Editing a nanobody against a GNAT family acetyltransferase

The target is a GNAT family acetyltransferase from the Terrabacteria group, possibly one domain of the full protein.

Target sequence: MKLEMREDRAVLIDDEKVVAYCSFVEEKDVWMIEHTVVDEAYQGQGLAKKVFLKVVQEARKQGKKIVPICSYAIHQFEKDESLKDVLKG

Starting nanobody, numbered sequentially along the chain: QVQLVESGGGLVQAGGSLRLSCAASGYTGLFAWSGWYRQAPGKERELVAGITISGSLIYYADSVKGRFTISRDNAKNTVYLQMNSLKPEDTAVYYCAAHAGGSVNPFYWGQGTQVTVSS

Predicted starting complex, target first:
């Protein structure tokens, strides 16, 4: 599978198909993570975490802060204190 | 048919206070995230405040920190925005928004309520 960044999301691609993505909307210096989606056939393989962490990595690189809106992103920020550096608070 | 209905807007003098409410109907669960956006004439809509279902993560825009407070009452399925020390630049239509959770659930939006702050 190929992991790549697009303008508004991180995507995982398997055989030309996007099988997972984490999407955000940018407002000034803030990325609002609105969706984290995994294709039903690919669930249970940690793909949501891969696309989510790719967005986190890119936010750090670009000096952006994150507002977690979707339930997956909220859960990750609630349980993982190492993400506090990118949390817009 | 999920509906979000804002109330509490109006005209207030600078330095005054207003409390906005956003009541949800047609949804039997609780929203994973709820927020208040605002849009002034000729400007883009901006996120003002957001709160998670547990209240564990709360967001405020820098322009309202210390003056606005978001809260929720899960028993009433209602989200509040307490707006204190209001300024003319807070004048906008305020929109309630909610995200139901899950991977494909849509955002829901209220119709908006006007807040006008006179000097």
């Amino acid at each position: 599978m190929k992991l790549e960044m697009r303008e508004d999301r991180a995507v995982l691609i398997d055989d030309e198909k996007v099988v997972a993505y984490c999407s955000f909307v940018e407002e000034k210096d803030v990325w609002m993570i609105e969706h984290t989606v995994v294709d039903e056939a690919y669930q249970g393989q940690g793909l949501a975490k891969k696309v989510f962490l790719k967005v986190v990595q890119e936010a750090r690189k670009q000096g952006k802060k994150i507002v977690p809106i979707c339930s997956y992103a909220i859960h990750q920020f609630e349980k993982d204190e190492s993400l506090k550096d990118v949390l817009k608070g | 048919q999920v509906q979000l209905v804002e109330s509490g807007g109006g005209l207030v003098q600078a330095g005054g206070s207003l409390r906005l409410s956003c009541a949800a109907s047609g949804y039997t669960g609780l929203f994973a995230w709820s927020g208040w956006y605002r849009q002034a004439p000729g400007k883009e809509r901006e996120l003002v405040a957001g709160i998670t279902i547990s209240g564990s993560l709360i967001y405020y825009a820098d322009s309202v920190k210390g003056r606005f407070t978001i809260s929720r009452d899960n028993a009433k399925n209602t989200v509040y925005l307490q707006m204190n020390s209001l300024k003319p630049e807070d004048t906008a239509v305020y929109y309630c928004a909610a995200h139901a959770g899950g991977s494909v659930n849509p955002f829901y939006w209220g119709q908006g309520t006007q807040v006008t702050v006179s000097s």

All structures here are predicted, and each change in binding reflects how a model rates the variant's interface, not a measurement.

The first step makes two edits in the nanobody's CDR3, G101L and S103T, and computed binding stays about level. G101 only grazes the target's S71, and leucine does no more despite its size. S103 lightly touches the target's T36 and V37, while threonine finds no lasting partner. Neither new side chain engages the surface, and the starting design remains the parent, the best design so far, on which the next edit is made.

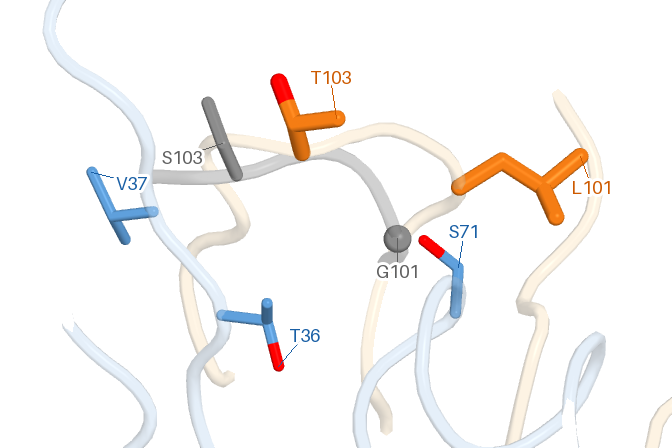
G101L and S103T with target T36, V37 and S71; in close-ups, old side chains are gray, new ones orange and target residues blue. In every panel, a dashed line is a polar contact in that particular model; only those that persist from model to model count as bonds in the text.

N105I, also in CDR3, leaves computed binding essentially unchanged. Asparagine and isoleucine both just brush the target's H35. A hydrophobic side chain generally pays off when it is buried, and this one seems to have little to bury itself against. The edit is not kept.

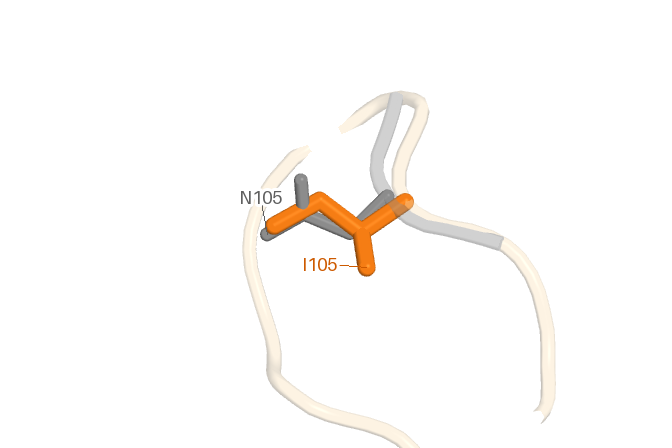
N105I, with no target residue close enough to be drawn.

With W33Y in CDR1 and F107Y in CDR3, computed binding goes down sharply. In the parent, W33 lies against the target's I69 and I74, and F107 against E34 and I69, so both rings share one hydrophobic loop residue. The variant cannot be placed on the target with confidence. A smaller ring at 33 and two new hydroxyls may suit this nonpolar patch poorly, but the step cannot divide the blame between the edits. Both are dropped.

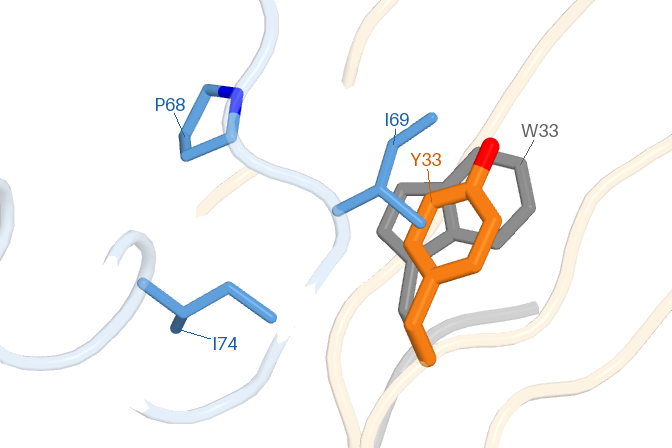
W33Y with target P68, I69 and I74.

W33I alone also sends computed binding far down, again without a reliable pose. Isoleucine is hydrophobic, so a nonpolar side chain is evidently not enough. The likely requirement is the broad, flat indole of tryptophan, which can cover the target's I69 and I74 together. W33 stays.

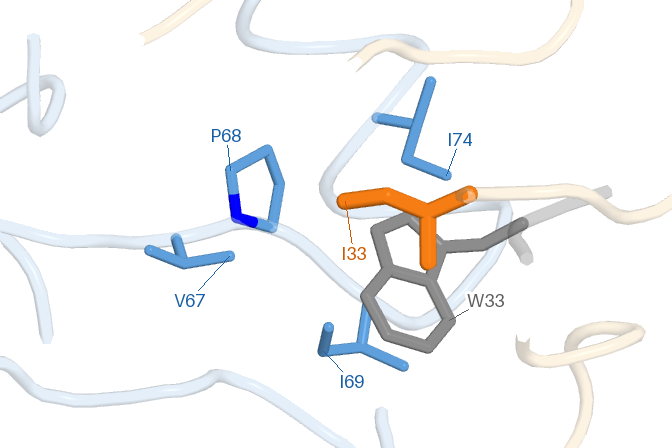
W33I with target V67, P68, I69 and I74.

The next step is S54P in CDR2, and computed binding goes down. The serine donates a hydrogen bond to E78, on a target helix, whereas the proline variant has no dependable placement. Proline removes the hydroxyl and also restricts the backbone, so either the lost bond or a changed loop shape could be responsible. The parent keeps its serine.

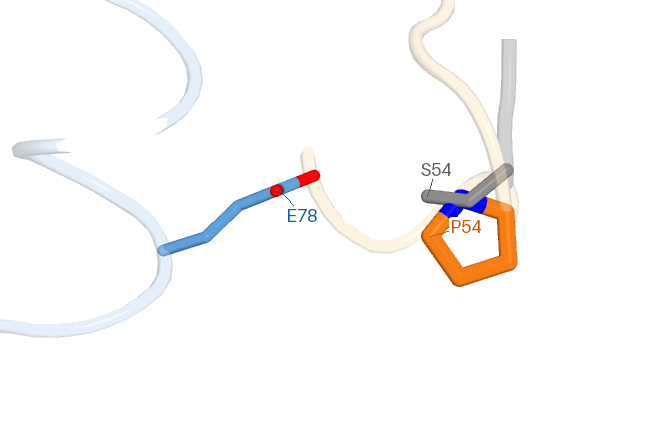
S54P with target E78.

Pairing W33M in CDR1 with T52W in CDR2 lowers computed binding steeply. Both original residues rest on the target's I74, and the model finds no convincing arrangement once they are replaced. Flexible methionine probably covers less than the indole did, and tryptophan may be too bulky for the space a threonine filled. Either could be enough, and neither is carried forward.

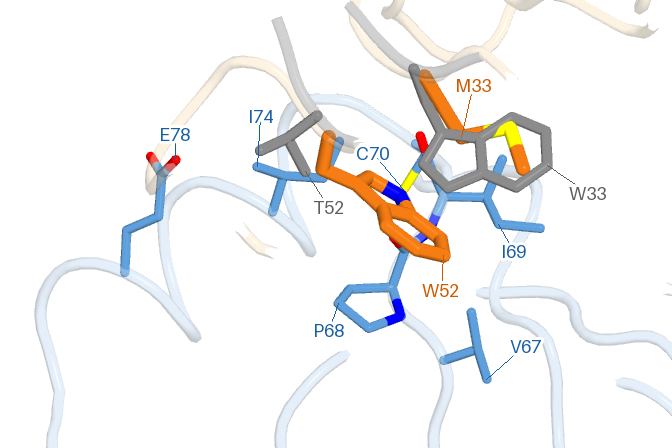
T52W and W33M, laid onto the parent's pose, with target V67, P68, I69, C70, I74 and E78.

S56G and Y59F, both in CDR2, make little difference to computed binding. Glycine gives up the hydrogen bond from S56 to the target's E78, while phenylalanine sits against the target's V67 and K88 just as tyrosine did. This suggests that the ring does the work at 59 and that the bond from 56 can be spared. The parent is unchanged.

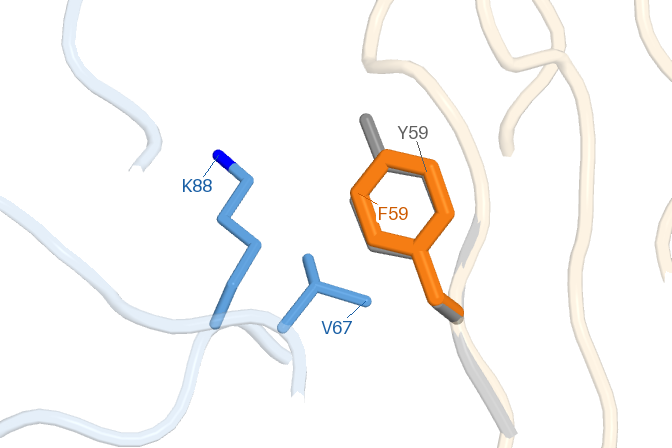
Y59F with target V67 and K88.

When T52D in CDR2 is combined with G101K in CDR3, computed binding falls. Aspartate still contacts the target's I74, but it brings a negative charge close to E78. Lysine, like the glycine before it, only skims the target's S71, and the backbone of neighboring G102 loses its hydrogen bond to that serine. Charge repulsion and a disturbed CDR3 are both plausible causes, and the pair is discarded.

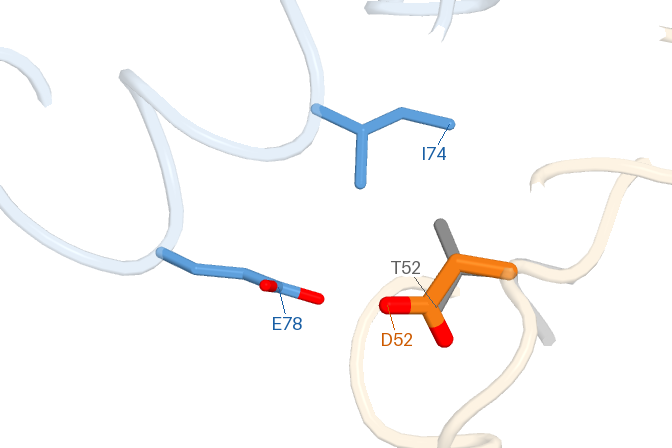
T52D with target I74 and E78.

After I58V in CDR2, computed binding is much the same. Isoleucine has no persistent contact with the target, and valine makes only a glancing one with K88. Removing one carbon from so peripheral a residue appears to matter little, and I58 is retained.

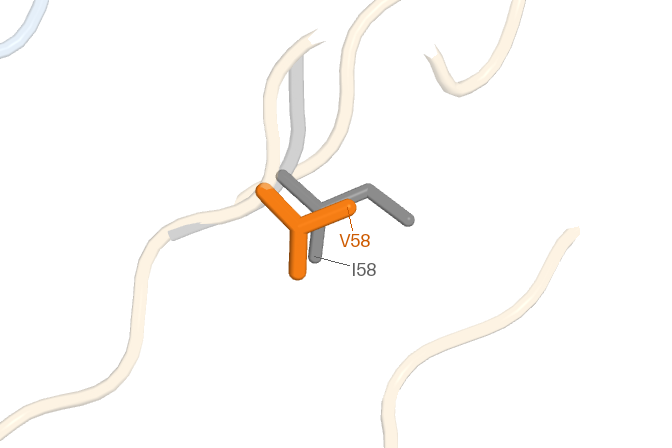
I58V, with no target residue close enough to be drawn.

S54Y in CDR2 leaves computed binding about where it was. The hydrogen bond to the target's E78 disappears, and tyrosine forms no stable contact in its place. Since that bond can go at little cost, the earlier drop with proline more likely came from its effect on the backbone. Serine remains in the parent.

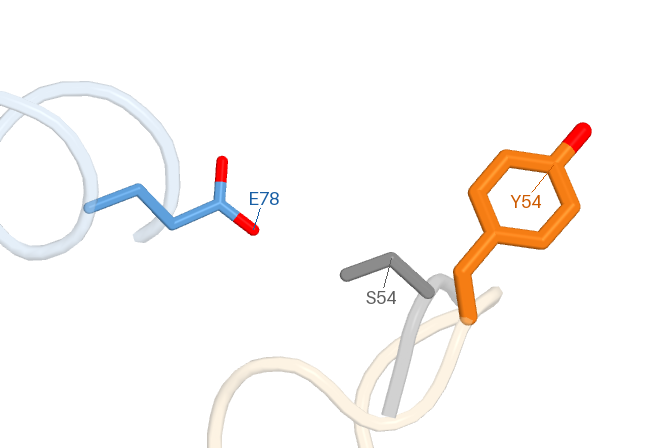
S54Y with target E78.

The edit T52R in CDR2 takes computed binding down a long way. Threonine fits against the target's I74, but with arginine no trustworthy pose emerges. A positive charge might look attractive so near the target's E78, yet the long side chain probably has no room against the helix. The edit is set aside.

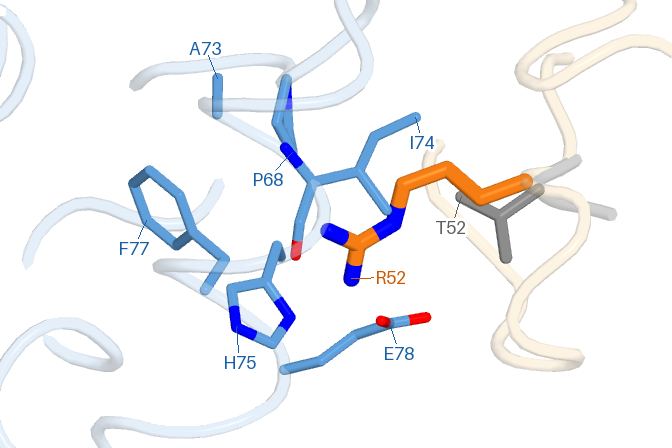
T52R, laid onto the parent's pose, with target P68, A73, I74, H75, F77 and E78.

With F31P in CDR1, computed binding goes up. Neither phenylalanine nor proline holds a contact with the target, so the contacts do not explain the gain. Proline may steady the loop that presents A32 and W33 to the target, though that is conjecture. The F31P variant becomes the parent.

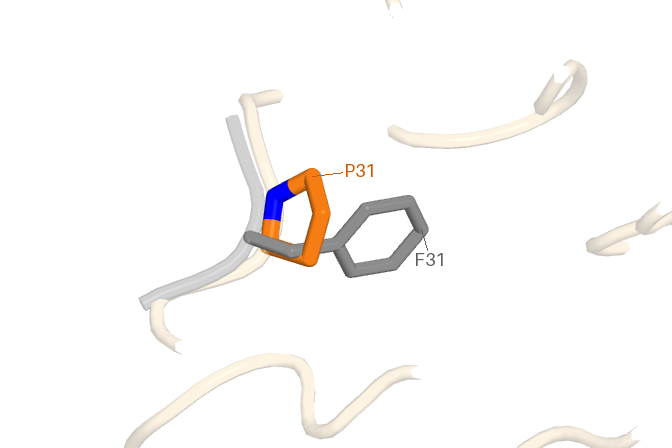
F31P, with no target residue close enough to be drawn.

T52S in CDR2 and H99V in CDR3 together raise computed binding. Serine keeps threonine's contact with the target's I74. H99 lay against the target's I69 and C70 and hydrogen bonded to the backbone of E34, whereas valine loses the bond and only lightly meets the other two. Elsewhere, the nanobody's A32 settles against S71, and N105 now rests on C70 and hydrogen bonds to S71. A smaller residue at 99 may let CDR3 draw closer to these residues, but neither edit is tested alone. Both pass into the new parent.

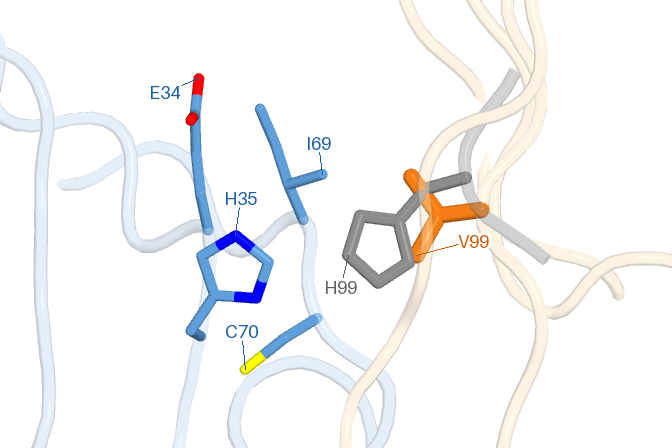
H99V with target E34, H35, I69 and C70.

S52R is tried on this parent, and computed binding drops heavily. Serine's contact with the target's I74 gives way to a complex the model cannot confidently assemble. Arginine has now had the same effect in two backgrounds, which supports the idea that position 52 is a tight space for a small residue. S52 stays.

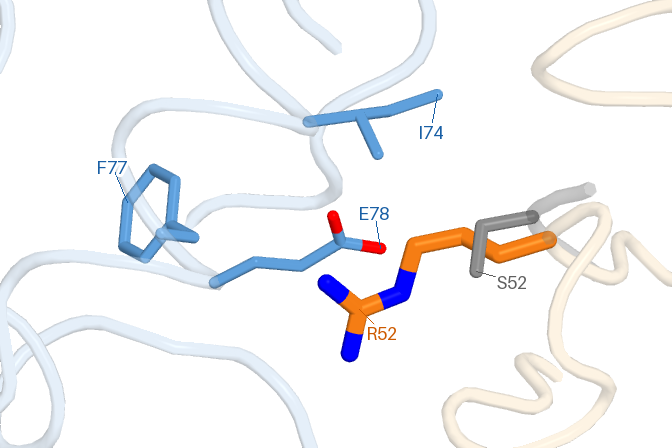
S52R with target I74, F77 and E78.

L57Y in CDR2 brings computed binding down. Leucine nestles among the target's I74, E78 and L87. Tyrosine keeps L87 but leaves the two helix residues for V67 and P68, and it hydrogen bonds to the backbone of K88. The nanobody's framework residue E46 also ends up near the target's E27, another negative charge. The new bond apparently does not repay the lost helix packing and the possible repulsion, so leucine is kept.

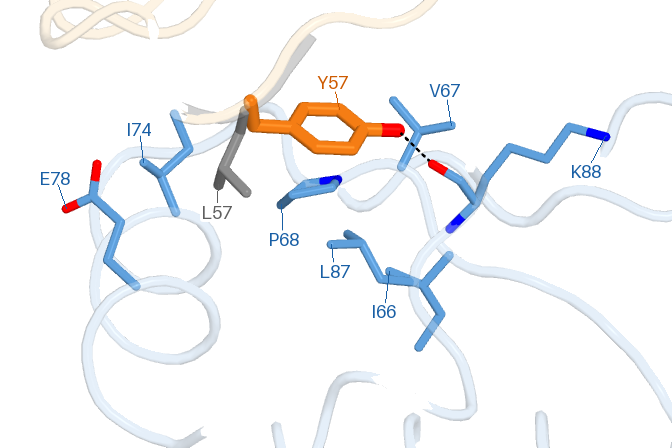
L57Y with target I66, V67, P68, I74, E78, L87 and K88.

The step combining S54G in CDR2 with V99Y in CDR3 reduces computed binding. Glycine loses the hydrogen bond to the target's E78. Tyrosine presses on the target's I69 and C70 more fully than valine did, and the nanobody's P106 gains a contact with H35. However, N105 loses its hold on C70 and S71, and F107 comes away from H35. As the bond from 54 was dispensable earlier, the ring displacing its CDR3 neighbors is the likelier cause, although glycine could also loosen CDR2. Neither edit is adopted.

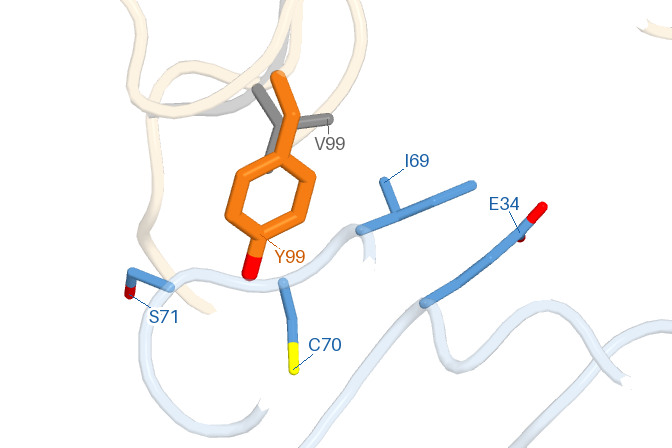
V99Y with target E34, I69, C70 and S71.

For F107Y alone in CDR3, computed binding goes down. In this parent phenylalanine lies against the target's E34, H35 and I69, and tyrosine keeps E34 and I69 but loses H35. The added hydroxyl perhaps shifts the ring without finding a partner of its own. This edit may therefore have contributed to the earlier drop alongside W33Y. F107 is retained.

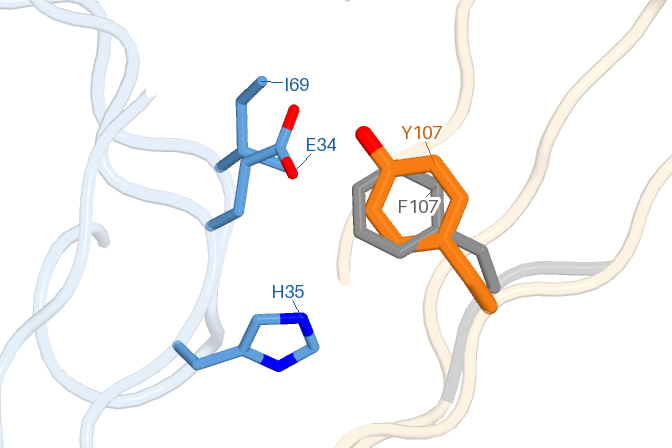
F107Y with target E34, H35 and I69.

I53R in CDR2 and N105E in CDR3 move computed binding up. Neither isoleucine nor arginine at 53 has a regular target contact. N105 rested on the target's C70 and made a hydrogen bond to S71. Glutamate lies against both residues and hydrogen bonds to the backbone of S71 as well as its side chain. A carboxylate is well suited to accepting bonds from a backbone NH and a hydroxyl near the start of a helix. That makes N105E the more visible explanation, but an indirect effect of I53R cannot be excluded. Both edits join the parent.

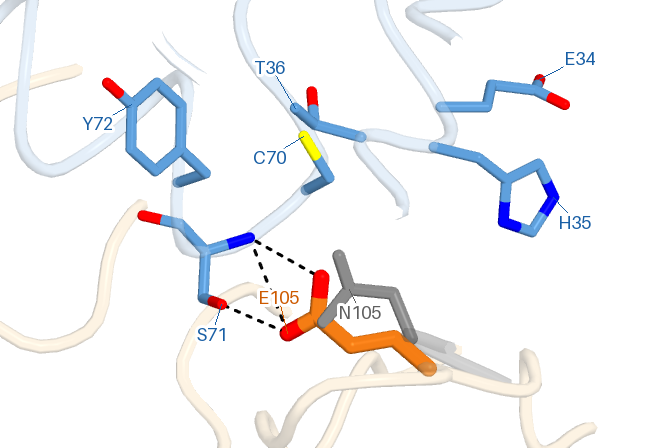
N105E with target E34, H35, T36, C70, S71 and Y72.

With L30S in CDR1 and S103Y in CDR3, computed binding holds roughly steady. Position 30 has no consistent target contact as either residue. S103 only brushes the target's V37, while tyrosine reaches E40 and Q43 and hydrogen bonds to the backbone of V38 and E40. These added contacts bring no net gain, perhaps because bonds at an exposed edge merely replace bonds to water. The parent stands.

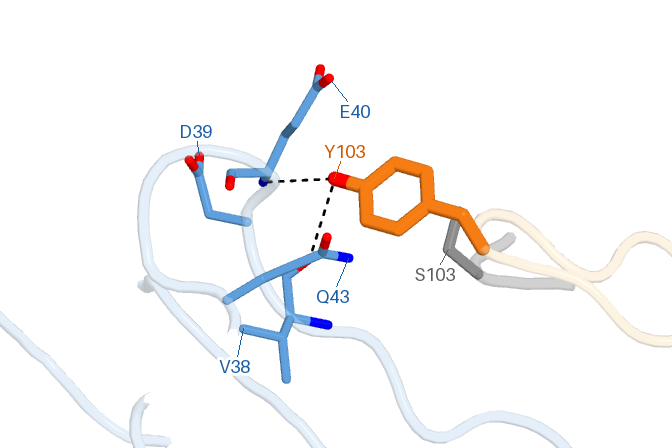
S103Y with target V38, D39, E40 and Q43.

The best design overall carries F31P, T52S, I53R, H99V and N105E. Its computed binding is far above that of the starting nanobody, and its interface is predicted with confidence.

Final sequence: QVQLVESGGGLVQAGGSLRLSCAASGYTGLPAWSGWYRQAPGKERELVAGISRSGSLIYYADSVKGRFTISRDNAKNTVYLQMNSLKPEDTAVYYCAAVAGGSVEPFYWGQGTQVTVSS

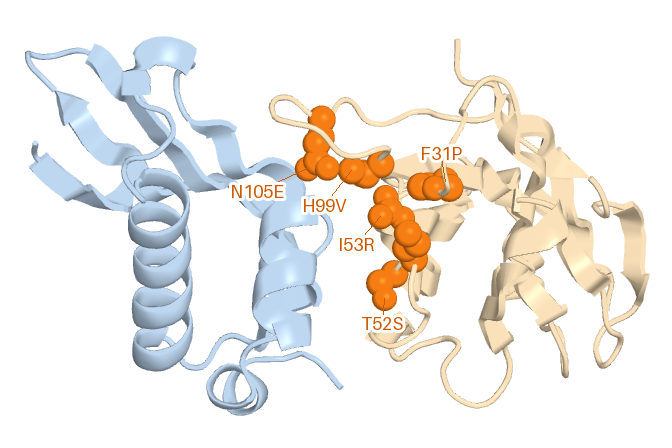
The final complex, with the target pale blue, the nanobody pale orange and the side chains that differ from the start as orange spheres.

Against this target, the predictions favor a binder that covers the hydrophobic pair I69 and I74. The nanobody does this with tryptophan at 33, which spans both, and phenylalanine at 107, which lies on I69 and E34. Leucine at 57 links the target's I74 and E78 to L87. Position 52 is best small and uncharged, and in the final design its serine both touches I74 and hydrogen bonds to E78. The nanobody's S54 and S56 also bond to E78, though each appears individually dispensable.

At the target's C70 and S71, the predictions favor a hydrogen bond acceptor such as glutamate at nanobody position 105, with a compact residue at 99 and A32 resting on S71. Around the edge, an aromatic ring at 59 covers the target's V67 and K88. Three framework contacts, none tested by an edit, complete the interface: L47 packs against the target's M32, D62 forms a salt bridge with K88, and K65 bonds to the backbone of G89. Proline at 31 is favored without touching the target.

The predictions argue against replacing the nanobody's W33, against arginine at 52 and probably any bulky or acidic residue there, and against proline at 54 or tyrosine at 57 and 107. A large ring at 99 is also suspect. Extra contacts are not enough in themselves, particularly when they lie at the rim or displace those on the target's C70, S71 and I74.